Interviewer: The target is a PPPDE domain-containing protein from Dothideomycetes, possibly just one domain of it: MSQNGNYFAVYVAVFEHKGGIFPGLSREFMRHSSIVVHVGDAAFDTYHVRGTPGIGLTYIYERYPRDPRSNTTSLLKMDFVAWVLKERYGELQQLAGGVVIQKNFQWNCQNWVRELLNAMVARGLITAGERDAAIARQQEAVCLAFTSESPNTAALHG

The starting design is a 66-residue minibinder: QDGEGFSEEEDFKMYAEEVFEQLFSNYSKEEIKKVFKEQKKEAPQFKPLIDAVEEEYEKRYGEKFE

In silico complex, binder last:
């Protein structure tokens, strides 16, 4: 069960890129990002677009039940975004599935996350302040200095 | 050098091959040509990746991509 009986906690997660960086691309661009919803005691829903970084044409929308902290070698940060009412969670799911995947090379999974957050504000699921803070935390994580080791798992909000 | 299963060179080859396969499975050659032309101009940092995908096309089909 989540920390709040009527709400699910929503997080933004950022992951380190494993492998080489193709010429012309940057590690910051290659770092993956997702939206994570804590839907039960040990239950999480992760939302993202999956694809080969470098060409936005390859991304596909995916939802899967995964605690991102189980990926301790690549998770850089997982930051709290907001509480979302359980009864409105279906709206969040509809918004996630409806974010348009762009056909250009500069658009990636990080953009997808920001566009989902924007849609959540427009629907009244989170505040503009909560979105702005989440985007700032995503950018901080995207810009972290590279090390050979990933940071430890972030603590859950509560 | 034995890294996390792949050398940097193998990683680059895998990226280009994956991009090729996903693009040509989902889009026509004409659609891809238009996007590549626009993106080489608007996002030149991607030119090396685009060139690698075009080379993969030419390798597999024996004809110039353009």
């Amino acid at each position: 069960m989540s920390q709040n009986g009527n709400y699910f906690a929503v997080y933004v997660a950022v992951f380190e890129h494993k492998g080489g960086i193709f010429p012309g691309l940057s590690r910051e661009f290659m770092r993956h990002s997702s939206i994570v919803v804590h839907v039960g005691d040990a239950a999480f829903d992760t939302y993202h677009v999956r694809g080969t970084p470098g060409i936005g044409l390859t991304y596909i929308y995916e939802r899967y039940p995964r605690d991102p902290r189980s990926n301790t070698t690549s998770l850089l940060k997982m930051d709290f975004v907001a509480w979302v009412l359980k009864e409105r969670y279906g709206e969040l799911q509809q918004l996630a599935g409806g974010v348009v995947i762009q056909k250009n090379f500069q658009w990636n999974c990080q953009n997808w996350v920001r566009e989902l957050l924007n849609a959540m504000v427009a629907r009244g699921l989170i505040t503009a302040g909560e979105r702005d803070a989440a985007i700032a935390r995503q950018q901080e994580a995207v810009c972290l200095a590279f090390t050979s080791e990933s940071p430890n798992t972030a603590a859950l909000h509560g | 050098q034995d890294g996390e299963g792949f050398s940097e060179e193998e990683d680059f080859k895998m990226y280009a091959e994956e991009v090729f396969e996903q693009l040509f499975s989902n889009y026509s050659k004409e659609e891809i040509k238009k996007v590549f032309k626009e993106q080489k101009k608007e996002a030149p940092q991607f030119k090396p990746l685009i060139d690698a995908v075009e080379e993969e096309y030419e390798k597999r089909y024996g004809e110039k991509f353009e």

What is the site like?

Designer: It is mostly loops, with some helix and strand. All structures and binding outcomes here are computed, not measured. Each step tests an edit to the binder against the reference, the best design so far.

Interviewer: Does Ile50Met bring stronger binding than the start?

Designer: No, predicted binding is about level, so the start stays the reference. Neither version of this third-helix position yields a reliable pose, leaving no contacts to interpret.

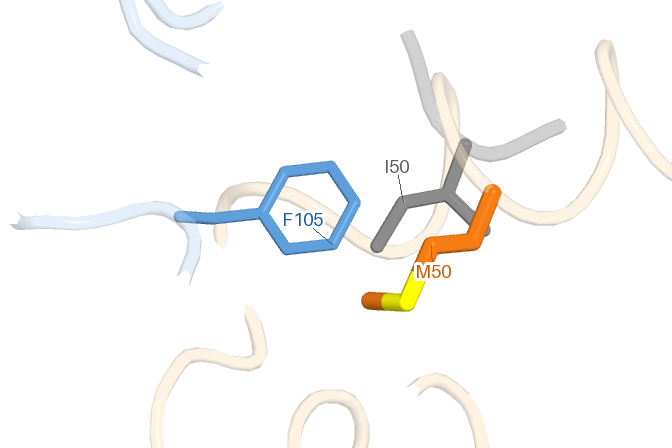
Ile50Met near target Phe105, with the old side chain gray, the new one orange and target residues blue. In every panel, a dashed line is a polar contact in that particular model; only those that persist from model to model count as bonds in the text.

Interviewer: Is Ala43Asn enhancing, neutral or detrimental?

Designer: Enhancing, by prediction, and it becomes the reference. The binder now has a credible pose, with loop residue Asn43 hydrogen-bonding to target Asn104. Alanine's side chain cannot do that, so the amide may help fix the orientation.

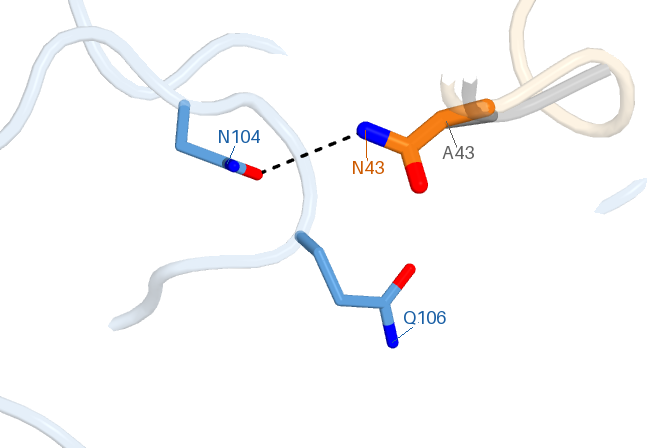
Ala43Asn with target Asn104 and Gln106.

Interviewer: Does Phe46Glu make the binder stickier?

Designer: No, far less sticky in the model. From the third helix, Phe46 lies against target Leu25, Phe29, Gly54, Phe105 and Gln106. Glutamate leaves the pose uncertain, probably because a charge suits this largely greasy patch poorly.

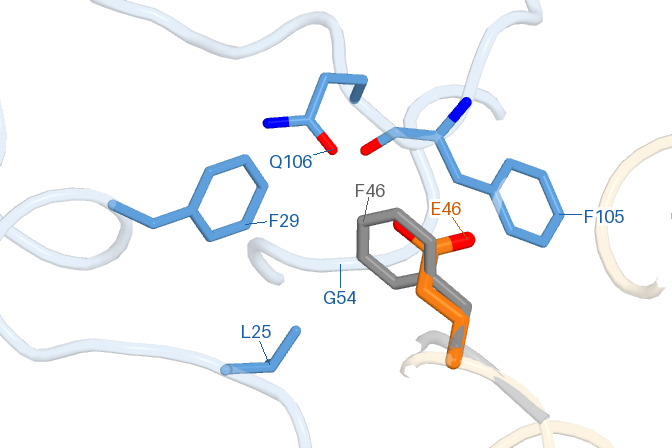
Phe46Glu laid onto the earlier design's pose, with target Leu25, Phe29 and Phe105.

Interviewer: Would you rate Gln39Glu positive, negative or null for affinity?

Designer: Negative, the prediction says. Gln39, in the second helix, touches target Phe105 and hydrogen-bonds to its backbone. With glutamate, no dependable pose emerges. It has a similar shape but cannot donate a hydrogen bond, which may be the trouble.

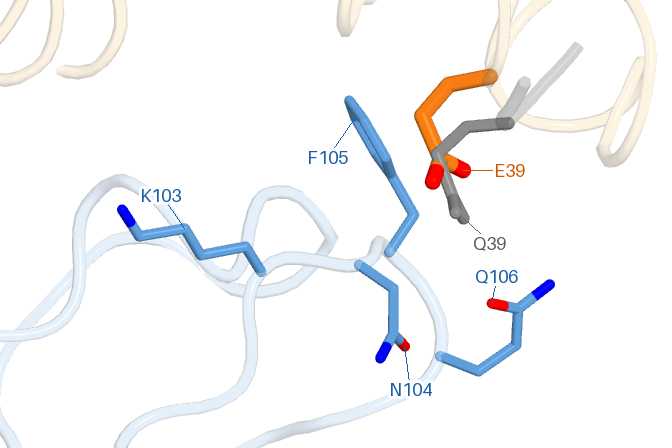
Gln39Glu with target Lys103, Asn104 and Phe105.

Interviewer: If Leu49Tyr were the only difference, would binding stay the same?

Designer: No, predicted binding rises sharply, making this the reference. Third-helix Leu49 touches target Phe22, Gly54 and Ile55. Tyrosine keeps those, reaches Leu25 and hydrogen-bonds to the Pro23 backbone, so a ring with a polar tip seems to suit this loop.

Shifts elsewhere may contribute. Binder Tyr15 leaves target Met30 for Gly54 and Ile55, bonding to the latter's backbone, while binder Phe12 loses target Ile21 and Phe22.

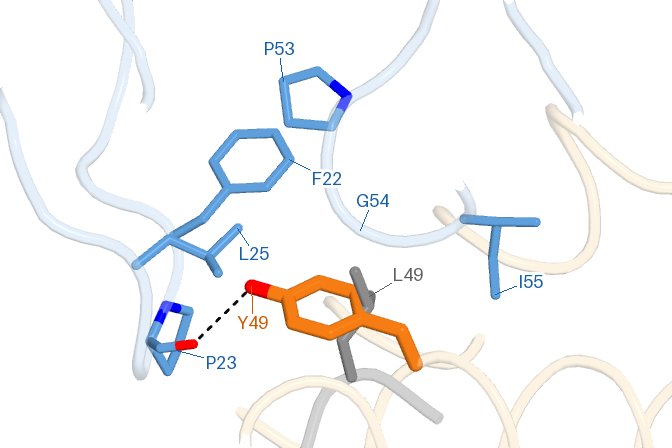
Leu49Tyr with target Phe22, Pro23, Leu25 and Ile55.

Interviewer: Does Phe12Lys strengthen binding?

Designer: No, modelled binding weakens greatly. Phe12, in the first helix, rests on target Pro23, and with lysine the placement becomes unreliable. Aromatic rings stack well on proline, which a flexible, charged chain probably cannot match.

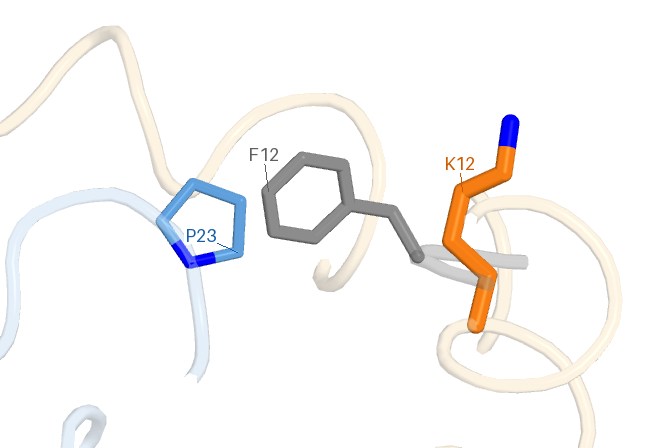
Phe12Lys with target Pro23.

Interviewer: How would you classify Tyr15Ala?

Designer: As detrimental to predicted affinity. First-helix Tyr15 covers target Phe22 and the stretch from Thr52 to Ile55, hydrogen-bonding to the Pro53 and Ile55 backbone. Alanine keeps only Phe22. Binder Leu23 and Phe36 also lose target Ile55, though binder Val19 gains it. The tyrosine appears to anchor that loop.

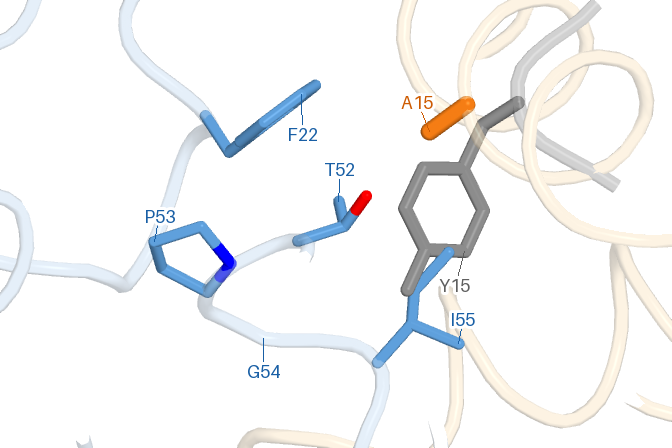
Tyr15Ala with target Phe22, Pro53 and Ile55.

Interviewer: Is the binder stickier with Gln39Asn?

Designer: Yes, it is predicted to be, and this becomes the reference. Asparagine gives up glutamine's contact with target Asn104, but keeps the packing and backbone bond at Phe105 and adds a bond to the Lys103 backbone. The shorter amide apparently fits better. Meanwhile, binder Tyr49 gains packing on target Pro23, and binder Val53 loses target Ile55.

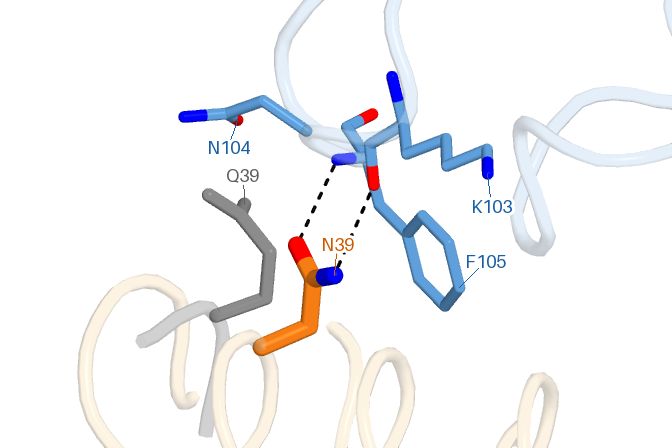
Gln39Asn with target Lys103, Asn104 and Phe105.

Interviewer: How do you rate Tyr27Asp?

Designer: Strongly negative, as computed. Tyr27, in a binder loop, leans on target Leu57, whereas aspartate only grazes Leu57 and Lys103. Binder Tyr15 also loses target Pro53 and Gly54, so the ring may steady the wider interface.

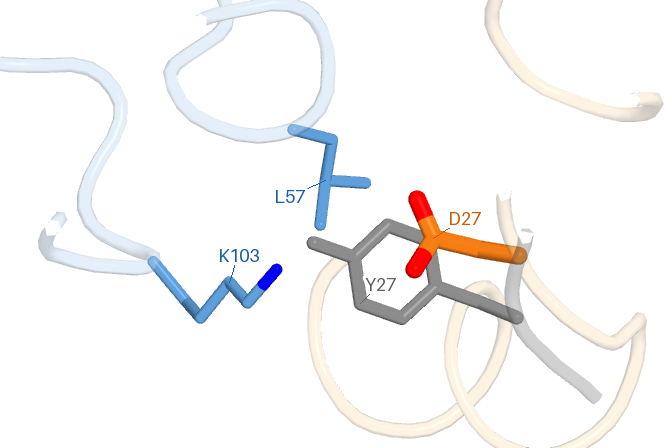
Tyr27Asp with target Leu57 and Lys103.

Interviewer: Would Val35Leu alone leave binding unchanged?

Designer: No, it is expected to fall steeply. Second-helix Val35 nestles among target Leu57, Lys103 and Phe105, and leucine gives no trustworthy pose. Both are hydrophobic, so I suspect the space is too tight for the longer side chain.

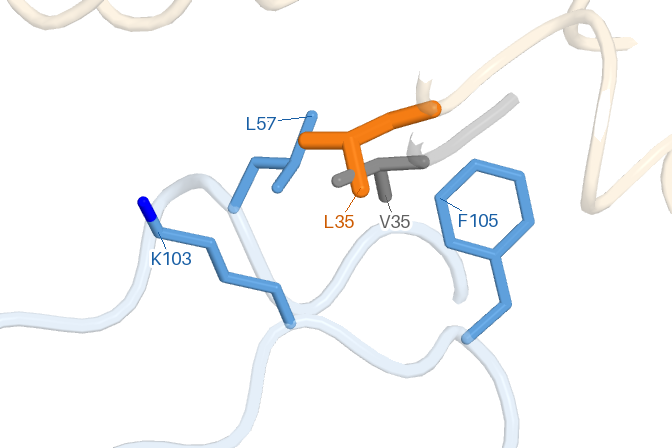
Val35Leu with target Leu57, Lys103 and Phe105.

Interviewer: Does Leu23Ala give stronger binding than the reference?

Designer: No, much weaker binding is predicted. Leu23, in the first helix, bridges target Ile55 and Leu57, while alanine reaches only Leu57. Binder Tyr27 and Ile32 pick up target Lys103 and Leu57 respectively, but binder Tyr15 loses target Pro53 and Gly54. Removing bulk seems to unsettle the fit.

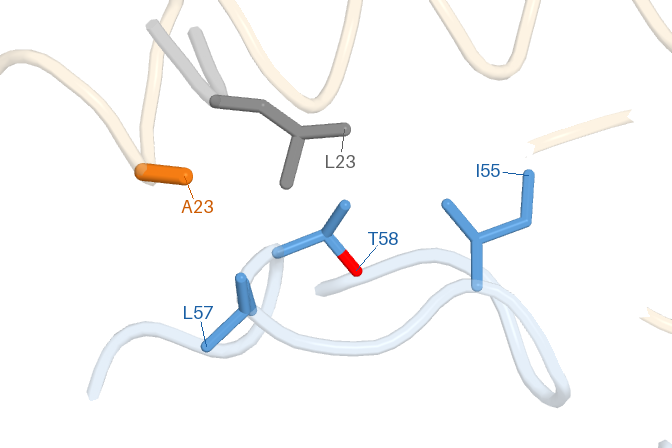
Leu23Ala with target Ile55, Leu57 and Thr58.

Interviewer: Where does Tyr49His fall: enhancing, neutral or detrimental?

Designer: Neutral in the model, so tyrosine stays. Histidine keeps the backbone bond to target Pro23 and the contact with Ile55, but sheds the bond to Phe22 and the packing on Phe22, Pro23 and Leu25. Contacts along the binder's first helix also reshuffle. Since both rings bond to Pro23 and leucine does not, that bond may matter more than the extra packing.

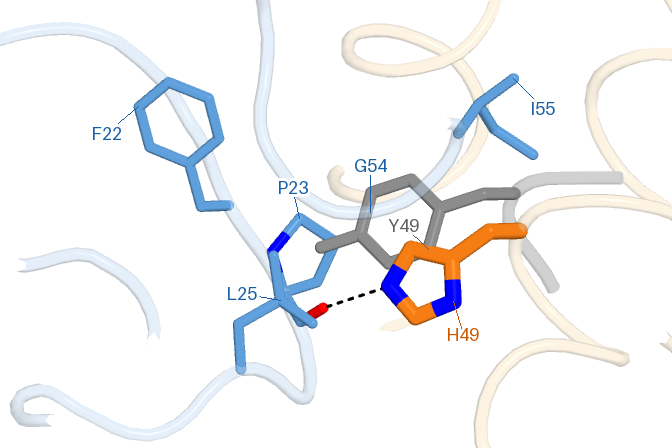
Tyr49His with target Phe22, Pro23, Leu25 and Ile55.

Interviewer: Does Asn39Glu add stickiness?

Designer: No, predicted stickiness drops heavily. Asparagine bonds to the backbone of target Lys103 and Phe105, while glutamate again leaves the pose in doubt. Both amides outperform the acid here, suggesting that this backbone wants a neutral donor.

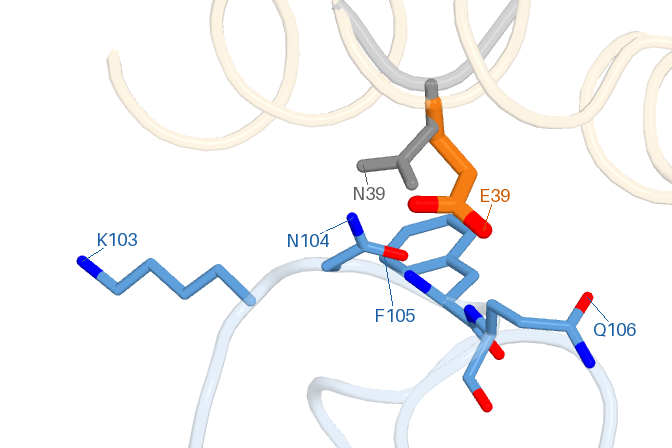
Asn39Glu laid onto the earlier design's pose, with target Lys103 and Phe105.

Interviewer: Is Ile50Thr positive, negative or null?

Designer: Very negative, according to the prediction. Ile50 now sits against target Phe105, and the smaller, more polar threonine gives no convincing pose. Methionine's earlier neutrality fits a need for nonpolar bulk, although that comparison lacked a reliable pose.

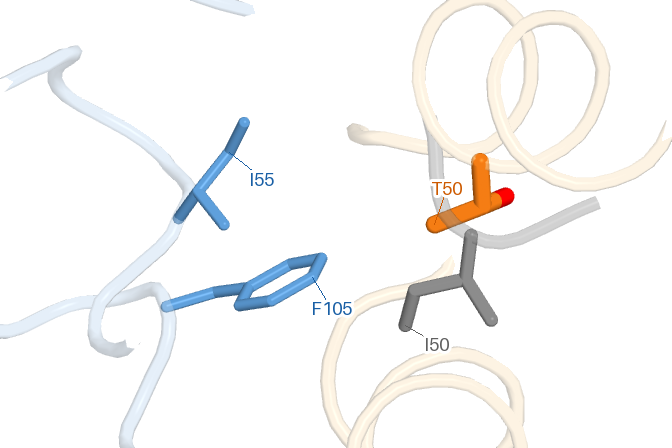
Ile50Thr with target Ile55 and Phe105.

Interviewer: With only Asp11Asn changed, would binding stay the same?

Designer: Yes, roughly the same as modelled, and the reference stands. First-helix Asp11 touches target Pro23, while asparagine just brushes Ile21 and Pro23. The charge seems to matter little.

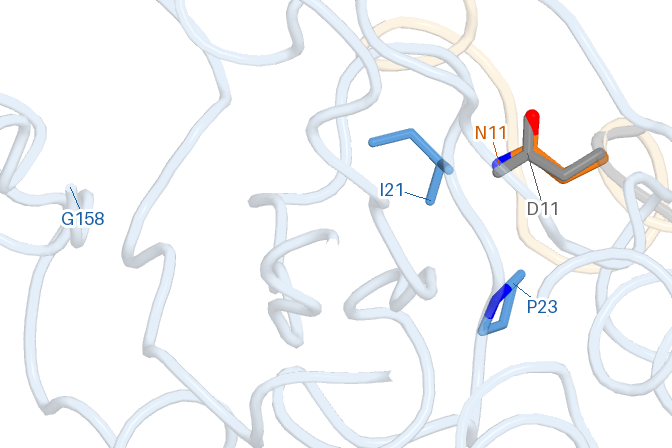
Asp11Asn with target Ile21 and Pro23.

Interviewer: Does Asp11Trp bring stronger binding?

Designer: Yes, stronger binding is predicted, and it becomes the reference. Tryptophan keeps target Pro23 and adds Phe22. Since removing the charge alone does little, the broad ring is the likely benefit. Binder Val53 also regains target Ile55, while binder Tyr15 loses target Gly54.

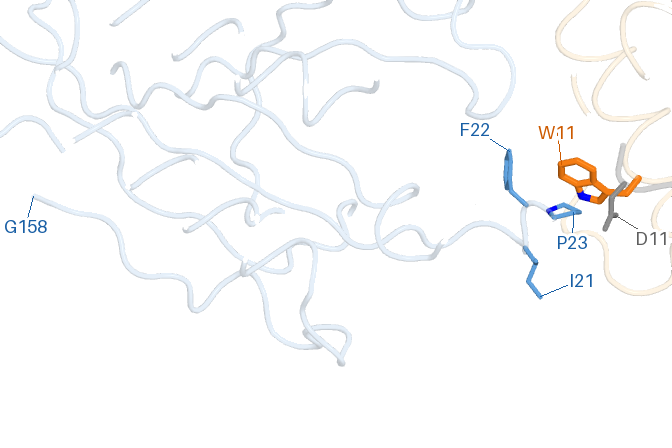
Asp11Trp with target Ile21, Phe22 and Pro23.

Interviewer: How would you classify Tyr27Met?

Designer: As highly detrimental to computed affinity. Methionine trades tyrosine's contact with target Leu57 for Lys103. Binder Tyr15 loses its backbone bonds to target Pro53 and Ile55, though binder Val19 gains target Thr58. Taken with the aspartate result, this suggests that the ring's fit matters, beyond mere greasiness.

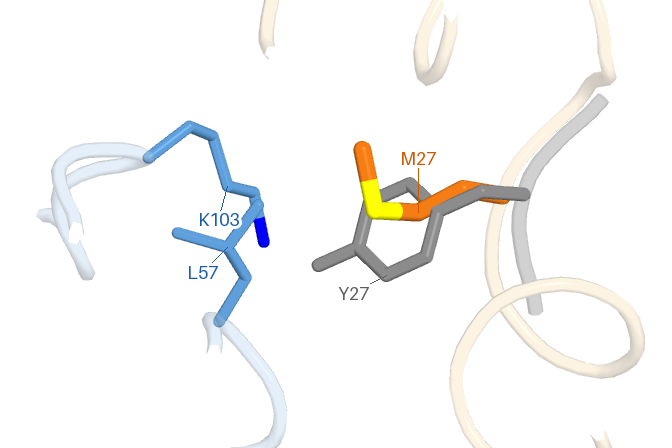
Tyr27Met with target Leu57 and Lys103.

Interviewer: Which design is best overall?

Designer: The one carrying Asp11Trp/Gln39Asn/Ala43Asn/Leu49Tyr, with a confidently modelled interface and far stronger predicted binding than the start: QDGEGFSEEEWFKMYAEEVFEQLFSNYSKEEIKKVFKENKKENPQFKPYIDAVEEEYEKRYGEKFE

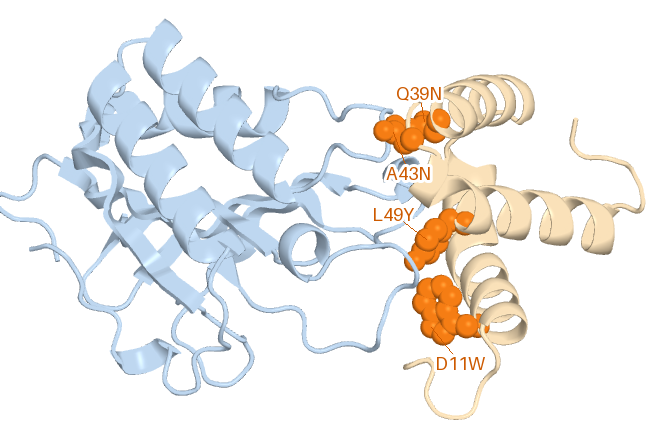
The final complex, with the target pale blue, the binder pale orange and side chains that differ from the start as orange spheres.

Interviewer: What does this target want from a binder?

Designer: The predictions favor rings along its loops: binder Trp11 and Phe12 at target Pro23, binder Tyr15 bonding to the target backbone at Pro53 and Ile55, and tyrosine or histidine at binder position 49 bonding to that of Pro23.

They favor well-fitted nonpolar contacts: binder Phe46 and Ile50 on target Phe105, and binder Leu23, Tyr27 and Val35 around target Leu57. Neutral amides supply further hydrogen bonds, from binder Asn39 to the target backbone at Lys103 and Phe105, and from binder Asn43 to target Asn104.

They disfavor the charged replacements tried at binder positions 12, 27, 39 and 46, smaller side chains at 15, 23 and 50, losing the ring at 27, and lengthening Val35.